The target is an integration host factor-like helix-two turn-helix domain-containing protein from the Terrabacteria group.

Target sequence: MTLPQLTDEQRKAALEKAAAARHERAELREKIKRGETTLEDVLNSDDPIASRMKVSALIESLPGYGKAKASKIMDELGISSTRRVKGLGARQREQLIEVLSK

Starting antibody Fv, with VH and VL each numbered sequentially: VH: EVQLVESGGGLVQPGRSLRLSCTASGFTLSSYWMSWVRQAPGKGLEWVAEIQRVLRIEHTEYAESVKGRFTISRDDSKSIVYLQMNSLRTEDTALYYCTRRARLRLGGGGPSSLAMDVWGKGTTVTVSS VL: DIQMTQSPSSVSASVGDRVTITCRASQSVKDDLNWYQQKPGKAPKLLIYAADNLHSGVPSRFSGSGSGTDFTLTISSLQPEDFASYFCQQYYGLTSTFGGGTKVEME

Here is the predicted structure of the unmutated complex.
Amino acid sequence: MTLPQLTDEQRKAALEKAAAARHERAELREKIKRGETTLEDVLNSDDPIASRMKVSALIESLPGYGKAKASKIMDELGISSTRRVKGLGARQREQLIEVLSK
Amino acid sequence: EVQLVESGGGLVQPGRSLRLSCTASGFTLSSYWMSWVRQAPGKGLEWVAEIQRVLRIEHTEYAESVKGRFTISRDDSKSIVYLQMNSLRTEDTALYYCTRRARLRLGGGGPSSLAMDVWGKGTTVTVSS
Amino acid sequence: DIQMTQSPSSVSASVGDRVTITCRASQSVKDDLNWYQQKPGKAPKLLIYAADNLHSGVPSRFSGSGSGTDFTLTISSLQPEDFASYFCQQYYGLTSTFGGGTKVEME
Repeated sequence: MTLPQLTDEQRKAALEKAAAARHERAELREKIKRGETTLEDVLNSDDPIASRMKVSALIESLPGYGKAKASKIMDELGISSTRRVKGLGARQREQLIEVLSK
Repeated sequence: EVQLVESGGGLVQPGRSLRLSCTASGFTLSSYWMSWVRQAPGKGLEWVAEIQRVLRIEHTEYAESVKGRFTISRDDSKSIVYLQMNSLRTEDTALYYCTRRARLRLGGGGPSSLAMDVWGKGTTVTVSS
Repeated sequence: DIQMTQSPSSVSASVGDRVTITCRASQSVKDDLNWYQQKPGKAPKLLIYAADNLHSGVPSRFSGSGSGTDFTLTISSLQPEDFASYFCQQYYGLTSTFGGGTKVEME
């Protein structure tokens, strides 16, 4: 019989991991906004925090890019509004990097 | 009325060149991605070439079978898309369609689809000795 | 290039039949897949976009499903005007490859 405290510990660990992930994504967005890391590096990263970020949130992290401009870019590239960085196709990733590197 | 009309097809010998034109009307050509799709007699559809635009940056992409031989271009002032076909081969024999990629979501529900929503009737290219 | 393998290549069916056509991608294309119908002597027409979204004016007997590598087009009750060829196309990769097509013909 599994003890309840093991289940409770597993549940608490999952919640803490999710909260840590949200914090790390927020930090990444701030680094991008401040120019401390490049968009190209984030888009090409295997890091779970970067790769699981919504593409829309990534674009909106850039100076001068609001929701309307991000949506327009994603529509023009054929990128789903819910798409995350890890789900970008080669064309989508390549063109996104090019458009946003200026 | 949105319309695409292809022209410039014909019979040519292997190794020769041919230029196809696609005249667009009823929409602003520069606002859309444009493609050429071909269909050999009795065969399926083959994506051939595309001229793409995101903001002010243009790209061209080609199927491997035509890369280095075909060039897509456009003249927005004339509303014409071109396909320059060099070093033609018998396997290039096909009906060539000009088609437009949808710019925005169709049907109101999902993300952008890049669906080919407008097609011309095609122009026939026959490459034969 | 992402290869799209479409099956069957042809199917003989009767009016009222349920017809299922499949496409398989050589790698995941997420839901970046469109379906087209082509009648003899005509240009293709869009049926389904982004895997499962019905294009305006397309009858509700058509439906799309799937994501990743495996996709299905279903005609729930075949009508006389549905005898045609059907093609899938991915727009995920560098090139936008089509499947080989499925011809639906009268039995």

All structures and outcomes described here are computed predictions, and none has been confirmed by experiment.

## Variant 1: VH position 111

The first mutation is glycine in place of VH Pro111, a CDR-H3 residue that rests against target Ser80. Predicted affinity increases, and this becomes the best design so far.

The glycine only grazes target Asp75, Ile79 and Ser81. VH Leu106 now meets target Ser80, and VH Leu55 gains packing against target Lys72 and Glu76. Removing the rigid proline ring probably lets the loop settle more comfortably.

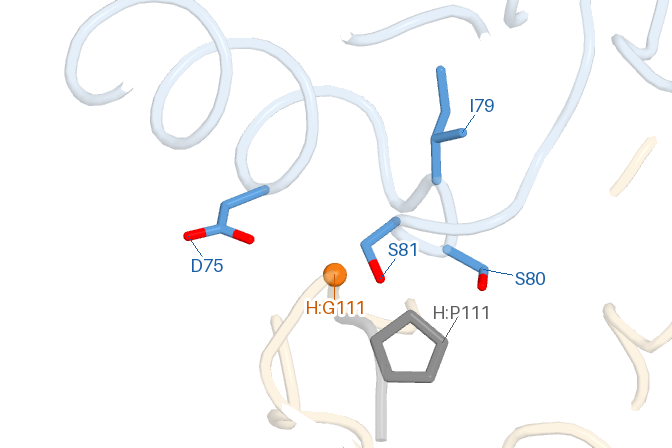
Glycine in place of VH Pro111 near target Asp75, Ile79, Ser80 and Ser81, with the old side chain gray, the new residue orange and the target blue. In every panel, a dashed line is a polar contact in that particular model; the discussion ignores those that don't recur across predictions.

## Variant 2: VH 52 and 105, VL 30 and 92

This variant has asparagine in place of VH Gln52, proline in place of VH Arg105, valine in place of VL Lys30 and histidine in place of VL Tyr92. On the target, the glutamine hydrogen-bonds to Gln95, the arginine skims Asp75, and the lysine lies against Arg83 and Gly87. The tyrosine covers target Gly87 to Gly89 and hydrogen-bonds to the backbone there.

The combination is computed to be favorable, and all four mutations are carried forward. The asparagine and valine keep their predecessors' partners, while the proline has no stable contact. VL His92 bonds to the backbone of target Gly89, and its own backbone pairs with that of target Ala90 and Arg91. This may improve the fit of CDR-L3, but no single mutation can be credited.

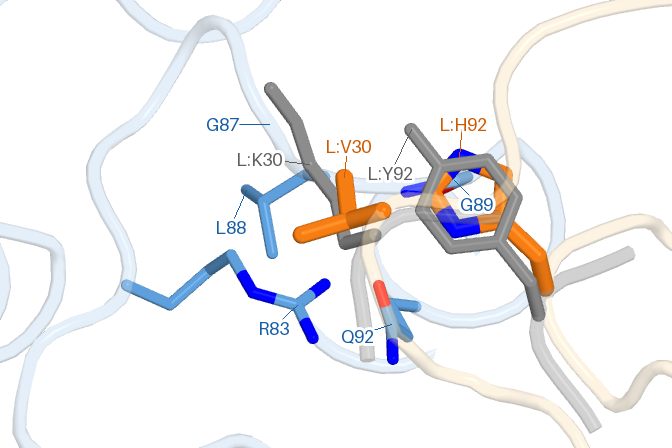
Histidine in place of VL Tyr92 and valine in place of VL Lys30, near target Arg83, Gly87, Leu88 and Gly89.

## Variant 3: VH 54 and 103, VL 31 and 91

VH receives tryptophan in place of Val54, which touches target Glu76, Leu77 and Val99, and asparagine in place of Arg103, which lies along target Asp75 and Glu76 and forms a salt bridge with the aspartate. VL receives glutamate in place of Asp31, a salt-bridge partner of target Arg83, and aspartate in place of Tyr91, whose backbone bonds to target Arg91.

The variant is predicted to bind much more weakly. VL Asp91 gains a salt bridge to target Arg91, but those from VH 103 and VL 31 disappear, as does the bond from VH Asn52 to target Gln95. The losses may outweigh the gain, though the mutations cannot be separated here.

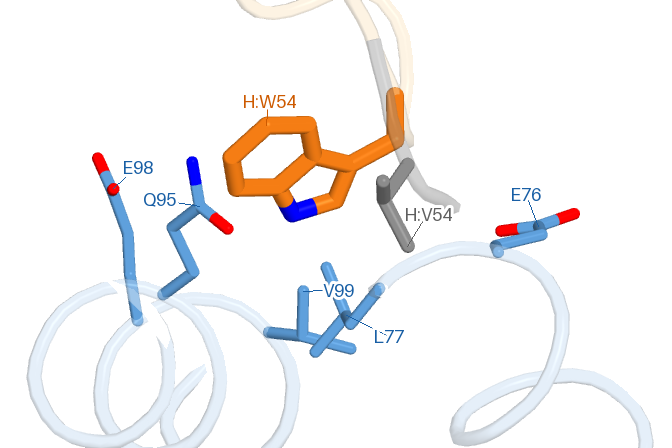
Tryptophan in place of VH Val54, near target Glu76, Leu77, Gln95 and Val99.

## Variant 4: VH 33, 54, 57 and 112

Here VH carries leucine in place of Trp33, glutamine in place of Val54, tyrosine in place of Ile57 and lysine in place of Ser112. On the target, the tryptophan contacts Leu77, Arg91 and Gln95; the valine Glu76, Leu77 and Val99; and the isoleucine Lys102. The serine hydrogen-bonds to target Asp75.

Predicted affinity decreases sharply. No reliable binding arrangement emerges, so there are no new contacts to interpret. Disturbing so much nonpolar packing at once is a plausible cause.

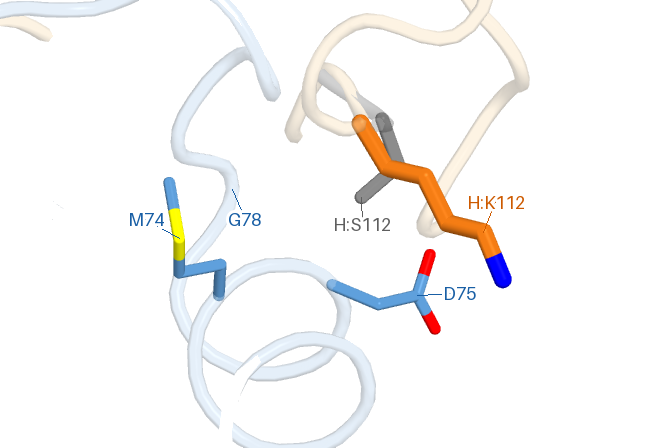
Lysine in place of VH Ser112, overlaid on the earlier design's pose near target Met74, Asp75 and Gly78.

## Variant 5: VH position 52

Glutamine in place of VH Asn52 restores the starting residue in CDR-H2, where the asparagine hydrogen-bonds to target Gln95. The variant is predicted to bind more tightly and becomes the best design so far.

The hydrogen bond persists while neighboring contacts rearrange: VH Val54 reaches target Gln95 and VH Ile57 reaches target Glu98, though VH His59 loses some packing. The extra methylene may give the loop better spacing from the target helix. The gain in variant 2 therefore probably came from among its other mutations.

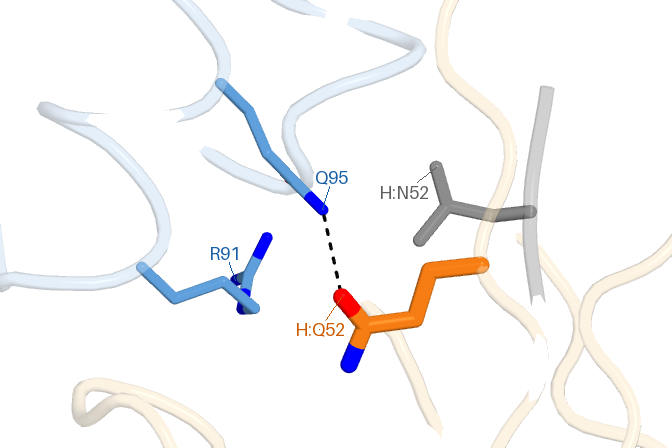
Glutamine in place of VH Asn52, near target Arg91 and Gln95.

## Variant 6: VH position 112

The mutation is asparagine in place of VH Ser112, which hydrogen-bonds to the side chain and backbone of target Asp75 and pairs backbone to backbone with target Ile79. It is predicted to be harmless but no improvement, so serine stays.

Asparagine still sits against target Asp75 and bonds to its backbone, and VH Arg103 gains a bond to the backbone of target Glu76. These contacts may make up for those lost.

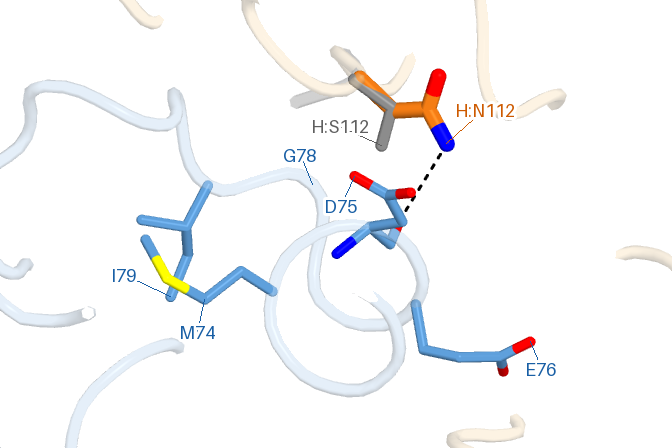
Asparagine in place of VH Ser112, near target Asp75, Glu76 and Ile79.

## Variant 7: VH position 33

This variant puts glutamine in place of VH Trp33, the CDR-H1 residue lying against target Arg91. The change is computed to be strongly unfavorable.

Glutamine finds no lasting partner, VH Leu55 loses its backbone bond to target Glu76, and VH Arg101 ends up near the like-charged target Arg91. The broad indole ring likely gives the target arginine a surface that glutamine cannot supply.

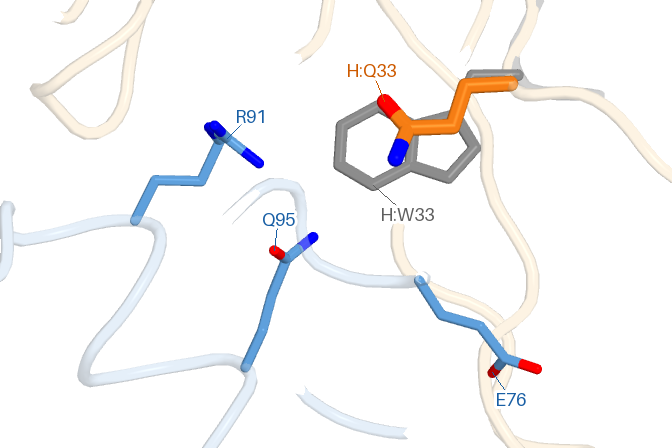
Glutamine in place of VH Trp33, near target Glu76, Arg91 and Gln95.

## Variant 8: Asparagine at VH 103

Asparagine in place of VH Arg103 now appears alone. The CDR-H3 arginine runs along target Asp75 and Glu76, pairing its charge with the former. Predicted affinity decreases greatly.

Asparagine makes only a hydrogen bond to the backbone of target Asp75, and VH Ser112 loses its bond to that backbone. The shorter side chain seems unable to maintain the packing. This mutation could be enough to account for variant 3.

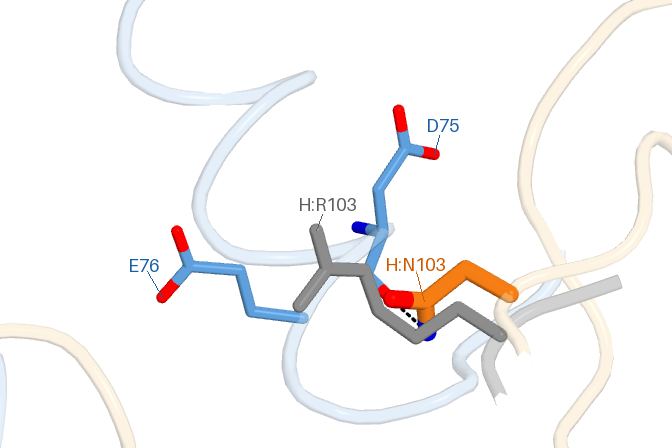
Asparagine in place of VH Arg103, near target Asp75 and Glu76.

## Variant 9: VH 53, VL 32, 91 and 93

The mutations are glycine in place of VH Arg53, serine in place of VL Asp32, phenylalanine in place of VL Tyr91 and glutamate in place of VL Gly93. The aspartate forms a salt bridge with target Arg83 and a hydrogen bond with target Gln92, and the tyrosine backbone bonds to target Arg91. VH Arg53 merely brushes target Glu76, as VL Gly93 does target Ala90 and Arg91.

Together they are predicted to be very harmful. The complex cannot be modelled with confidence, so losing the aspartate's polar contacts is only one possible explanation.

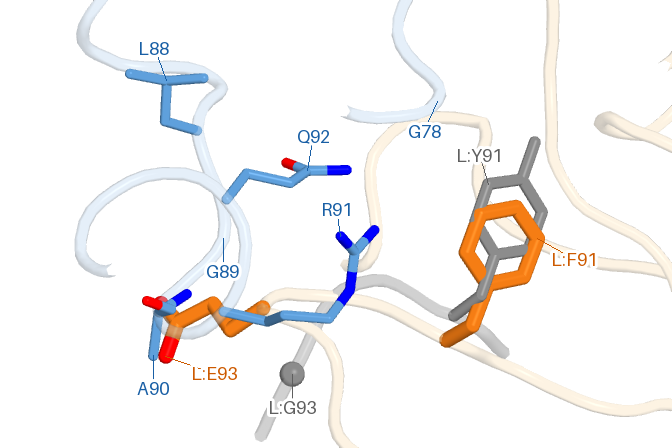
Glutamate in place of VL Gly93 and phenylalanine in place of VL Tyr91, overlaid on the earlier design's pose near target Gly89, Ala90, Arg91 and Gln92.

## Variant 10: VL position 94

Next is aspartate in place of VL Leu94, which nestles against target Ala90 and Arg91 from CDR-L3. This variant is predicted to bind far more weakly.

The antibody adopts a different pose, with the aspartate bonding to the target backbone from Gly66 to Lys69. The original site probably accommodates a charge poorly where leucine made nonpolar contact. New hydrogen bonds in a displaced pose need not signal progress.

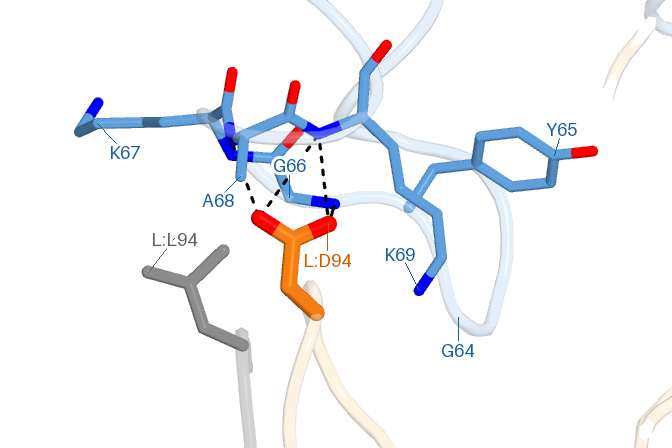
Aspartate in place of VL Leu94 near target Gly66 to Lys69, with the earlier binder overlaid on the variant's pose.

## Variant 11: VH 103 and 111, VL 30 and 94

VH takes proline in place of both Arg103, which contacts target Asp75 and Glu76, and Gly111, which lightly touches target Asp75 and Ile79 to Ser81. VL takes serine in place of Val30, which meets target Arg83 and Gly87, and phenylalanine in place of Leu94, which meets target Ala90 and Arg91.

The set is computed to be highly unfavorable. The pose shifts, the prolines and serine make no sustained contact, and the phenylalanine lands on target Asp8, Arg11, Lys12 and Leu15. A stiffer CDR-H3 or added bulk in CDR-L3 could contribute.

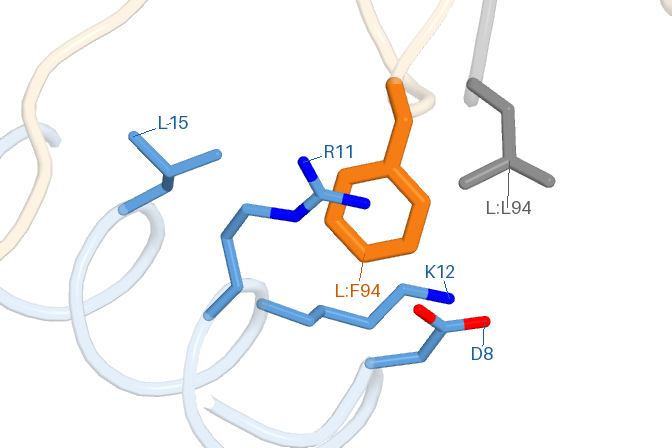
Phenylalanine in place of VL Leu94 near target Asp8, Arg11, Lys12 and Leu15, with the earlier binder overlaid on the variant's pose.

## Variant 12: Serine at VH 103

Serine in place of VH Arg103 puts a small polar group where arginine spans target Asp75 and Glu76. Predicted affinity decreases, though less than with asparagine.

Serine likewise bonds to the backbone of target Asp75 and loses the packing, again suggesting insufficient reach. The contacts do not clearly explain why it costs less.

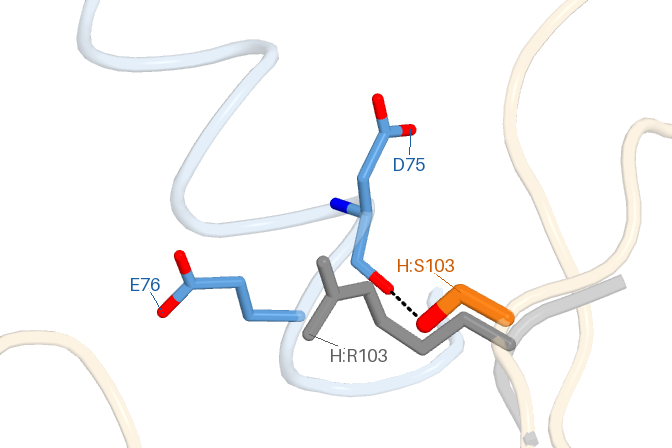
Serine in place of VH Arg103, near target Asp75 and Glu76.

## Variant 13: VH position 55

This variant has glutamate in place of VH Leu55, which touches target Lys72 and Val99 and bonds through its backbone to target Glu76. The mutation is predicted to be harmful.

Glutamate gains a salt bridge to target Lys72 but also sits close to target Glu76. Repulsion, along with the cost of stripping water from a carboxylate, likely outweighs the new attraction.

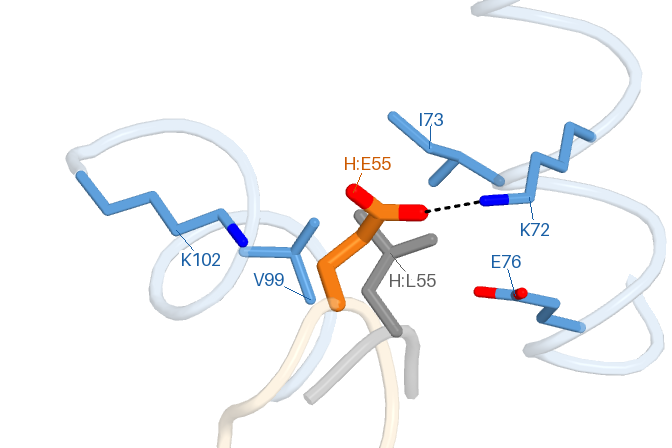
Glutamate in place of VH Leu55, near target Lys72, Glu76 and Val99.

## Variant 14: Glutamine at VH 103

Glutamine in place of VH Arg103 sets a neutral amide where arginine contacts target Asp75 and Glu76. Predicted affinity is essentially unchanged, and arginine is retained.

The salt bridge is gone, yet glutamine still lies against both acidic residues. As it is just a methylene longer than asparagine, reach and packing appear to matter more here than charge.

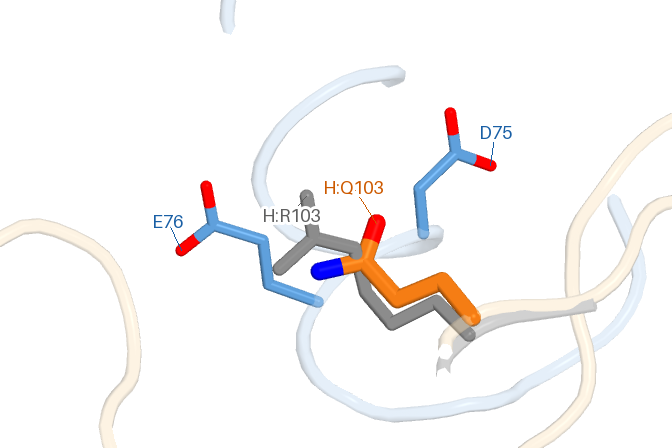
Glutamine in place of VH Arg103, near target Asp75 and Glu76.

## Variant 15: Histidine at VH 103

Histidine in place of VH Arg103 brings a ring to the same spot beside target Asp75 and Glu76. The mutation is computed to be about neutral, and the best design so far stands.

Histidine leans on target Glu76 and bonds to its backbone. Packing against that glutamate is common to arginine, glutamine and histidine, which may explain their similar results.

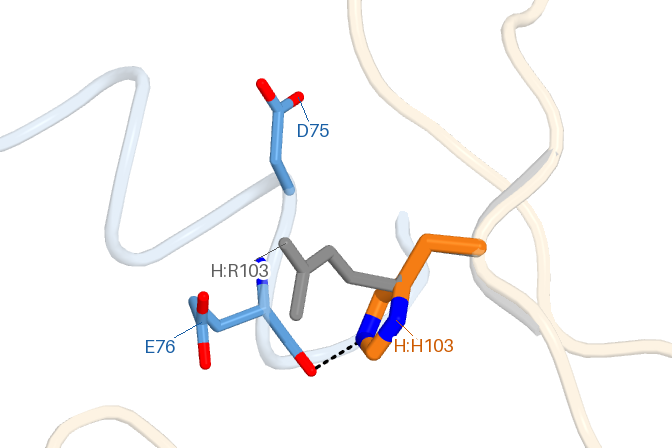
Histidine in place of VH Arg103, near target Asp75 and Glu76.

## What the predictions favor

The best design overall is variant 5, predicted to bind far more tightly than the start, with a confidently modelled interface. It carries proline in place of VH Arg105, glycine in place of VH Pro111, valine in place of VL Lys30 and histidine in place of VL Tyr92. Only the glycine's predicted benefit is isolated.

Final sequence: VH: EVQLVESGGGLVQPGRSLRLSCTASGFTLSSYWMSWVRQAPGKGLEWVAEIQRVLRIEHTEYAESVKGRFTISRDDSKSIVYLQMNSLRTEDTALYYCTRRARLPLGGGGGSSLAMDVWGKGTTVTVSS VL: DIQMTQSPSSVSASVGDRVTITCRASQSVVDDLNWYQQKPGKAPKLLIYAADNLHSGVPSRFSGSGSGTDFTLTISSLQPEDFASYFCQQYHGLTSTFGGGTKVEME

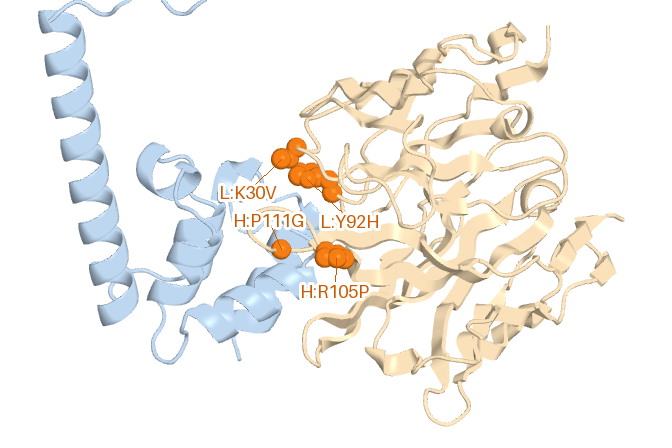
The whole final complex, with the target pale blue, the binder pale orange and side chains that differ from the start as orange spheres.

The predictions favor a large aromatic at VH 33 and a nonpolar leucine at VL 94, both against target Arg91. In CDR-H2, they prefer glutamine to asparagine at VH 52 for target Gln95, and leucine to glutamate at VH 55 beside target Val99. In CDR-H3, they favor flexible glycine at VH 111, accept serine or asparagine at VH 112, and call for a side chain at VH 103 long enough to lie against target Glu76. VH Val54 and Ile57 add nonpolar contact, and VL Asp31 and Asp32 pair with target Arg83, though none of these is varied alone.

The changes to avoid, by these predictions, are short side chains at VH 103, loss of the ring at VH 33, and acidic residues at VH 55 or VL 94, even with a positive target residue nearby.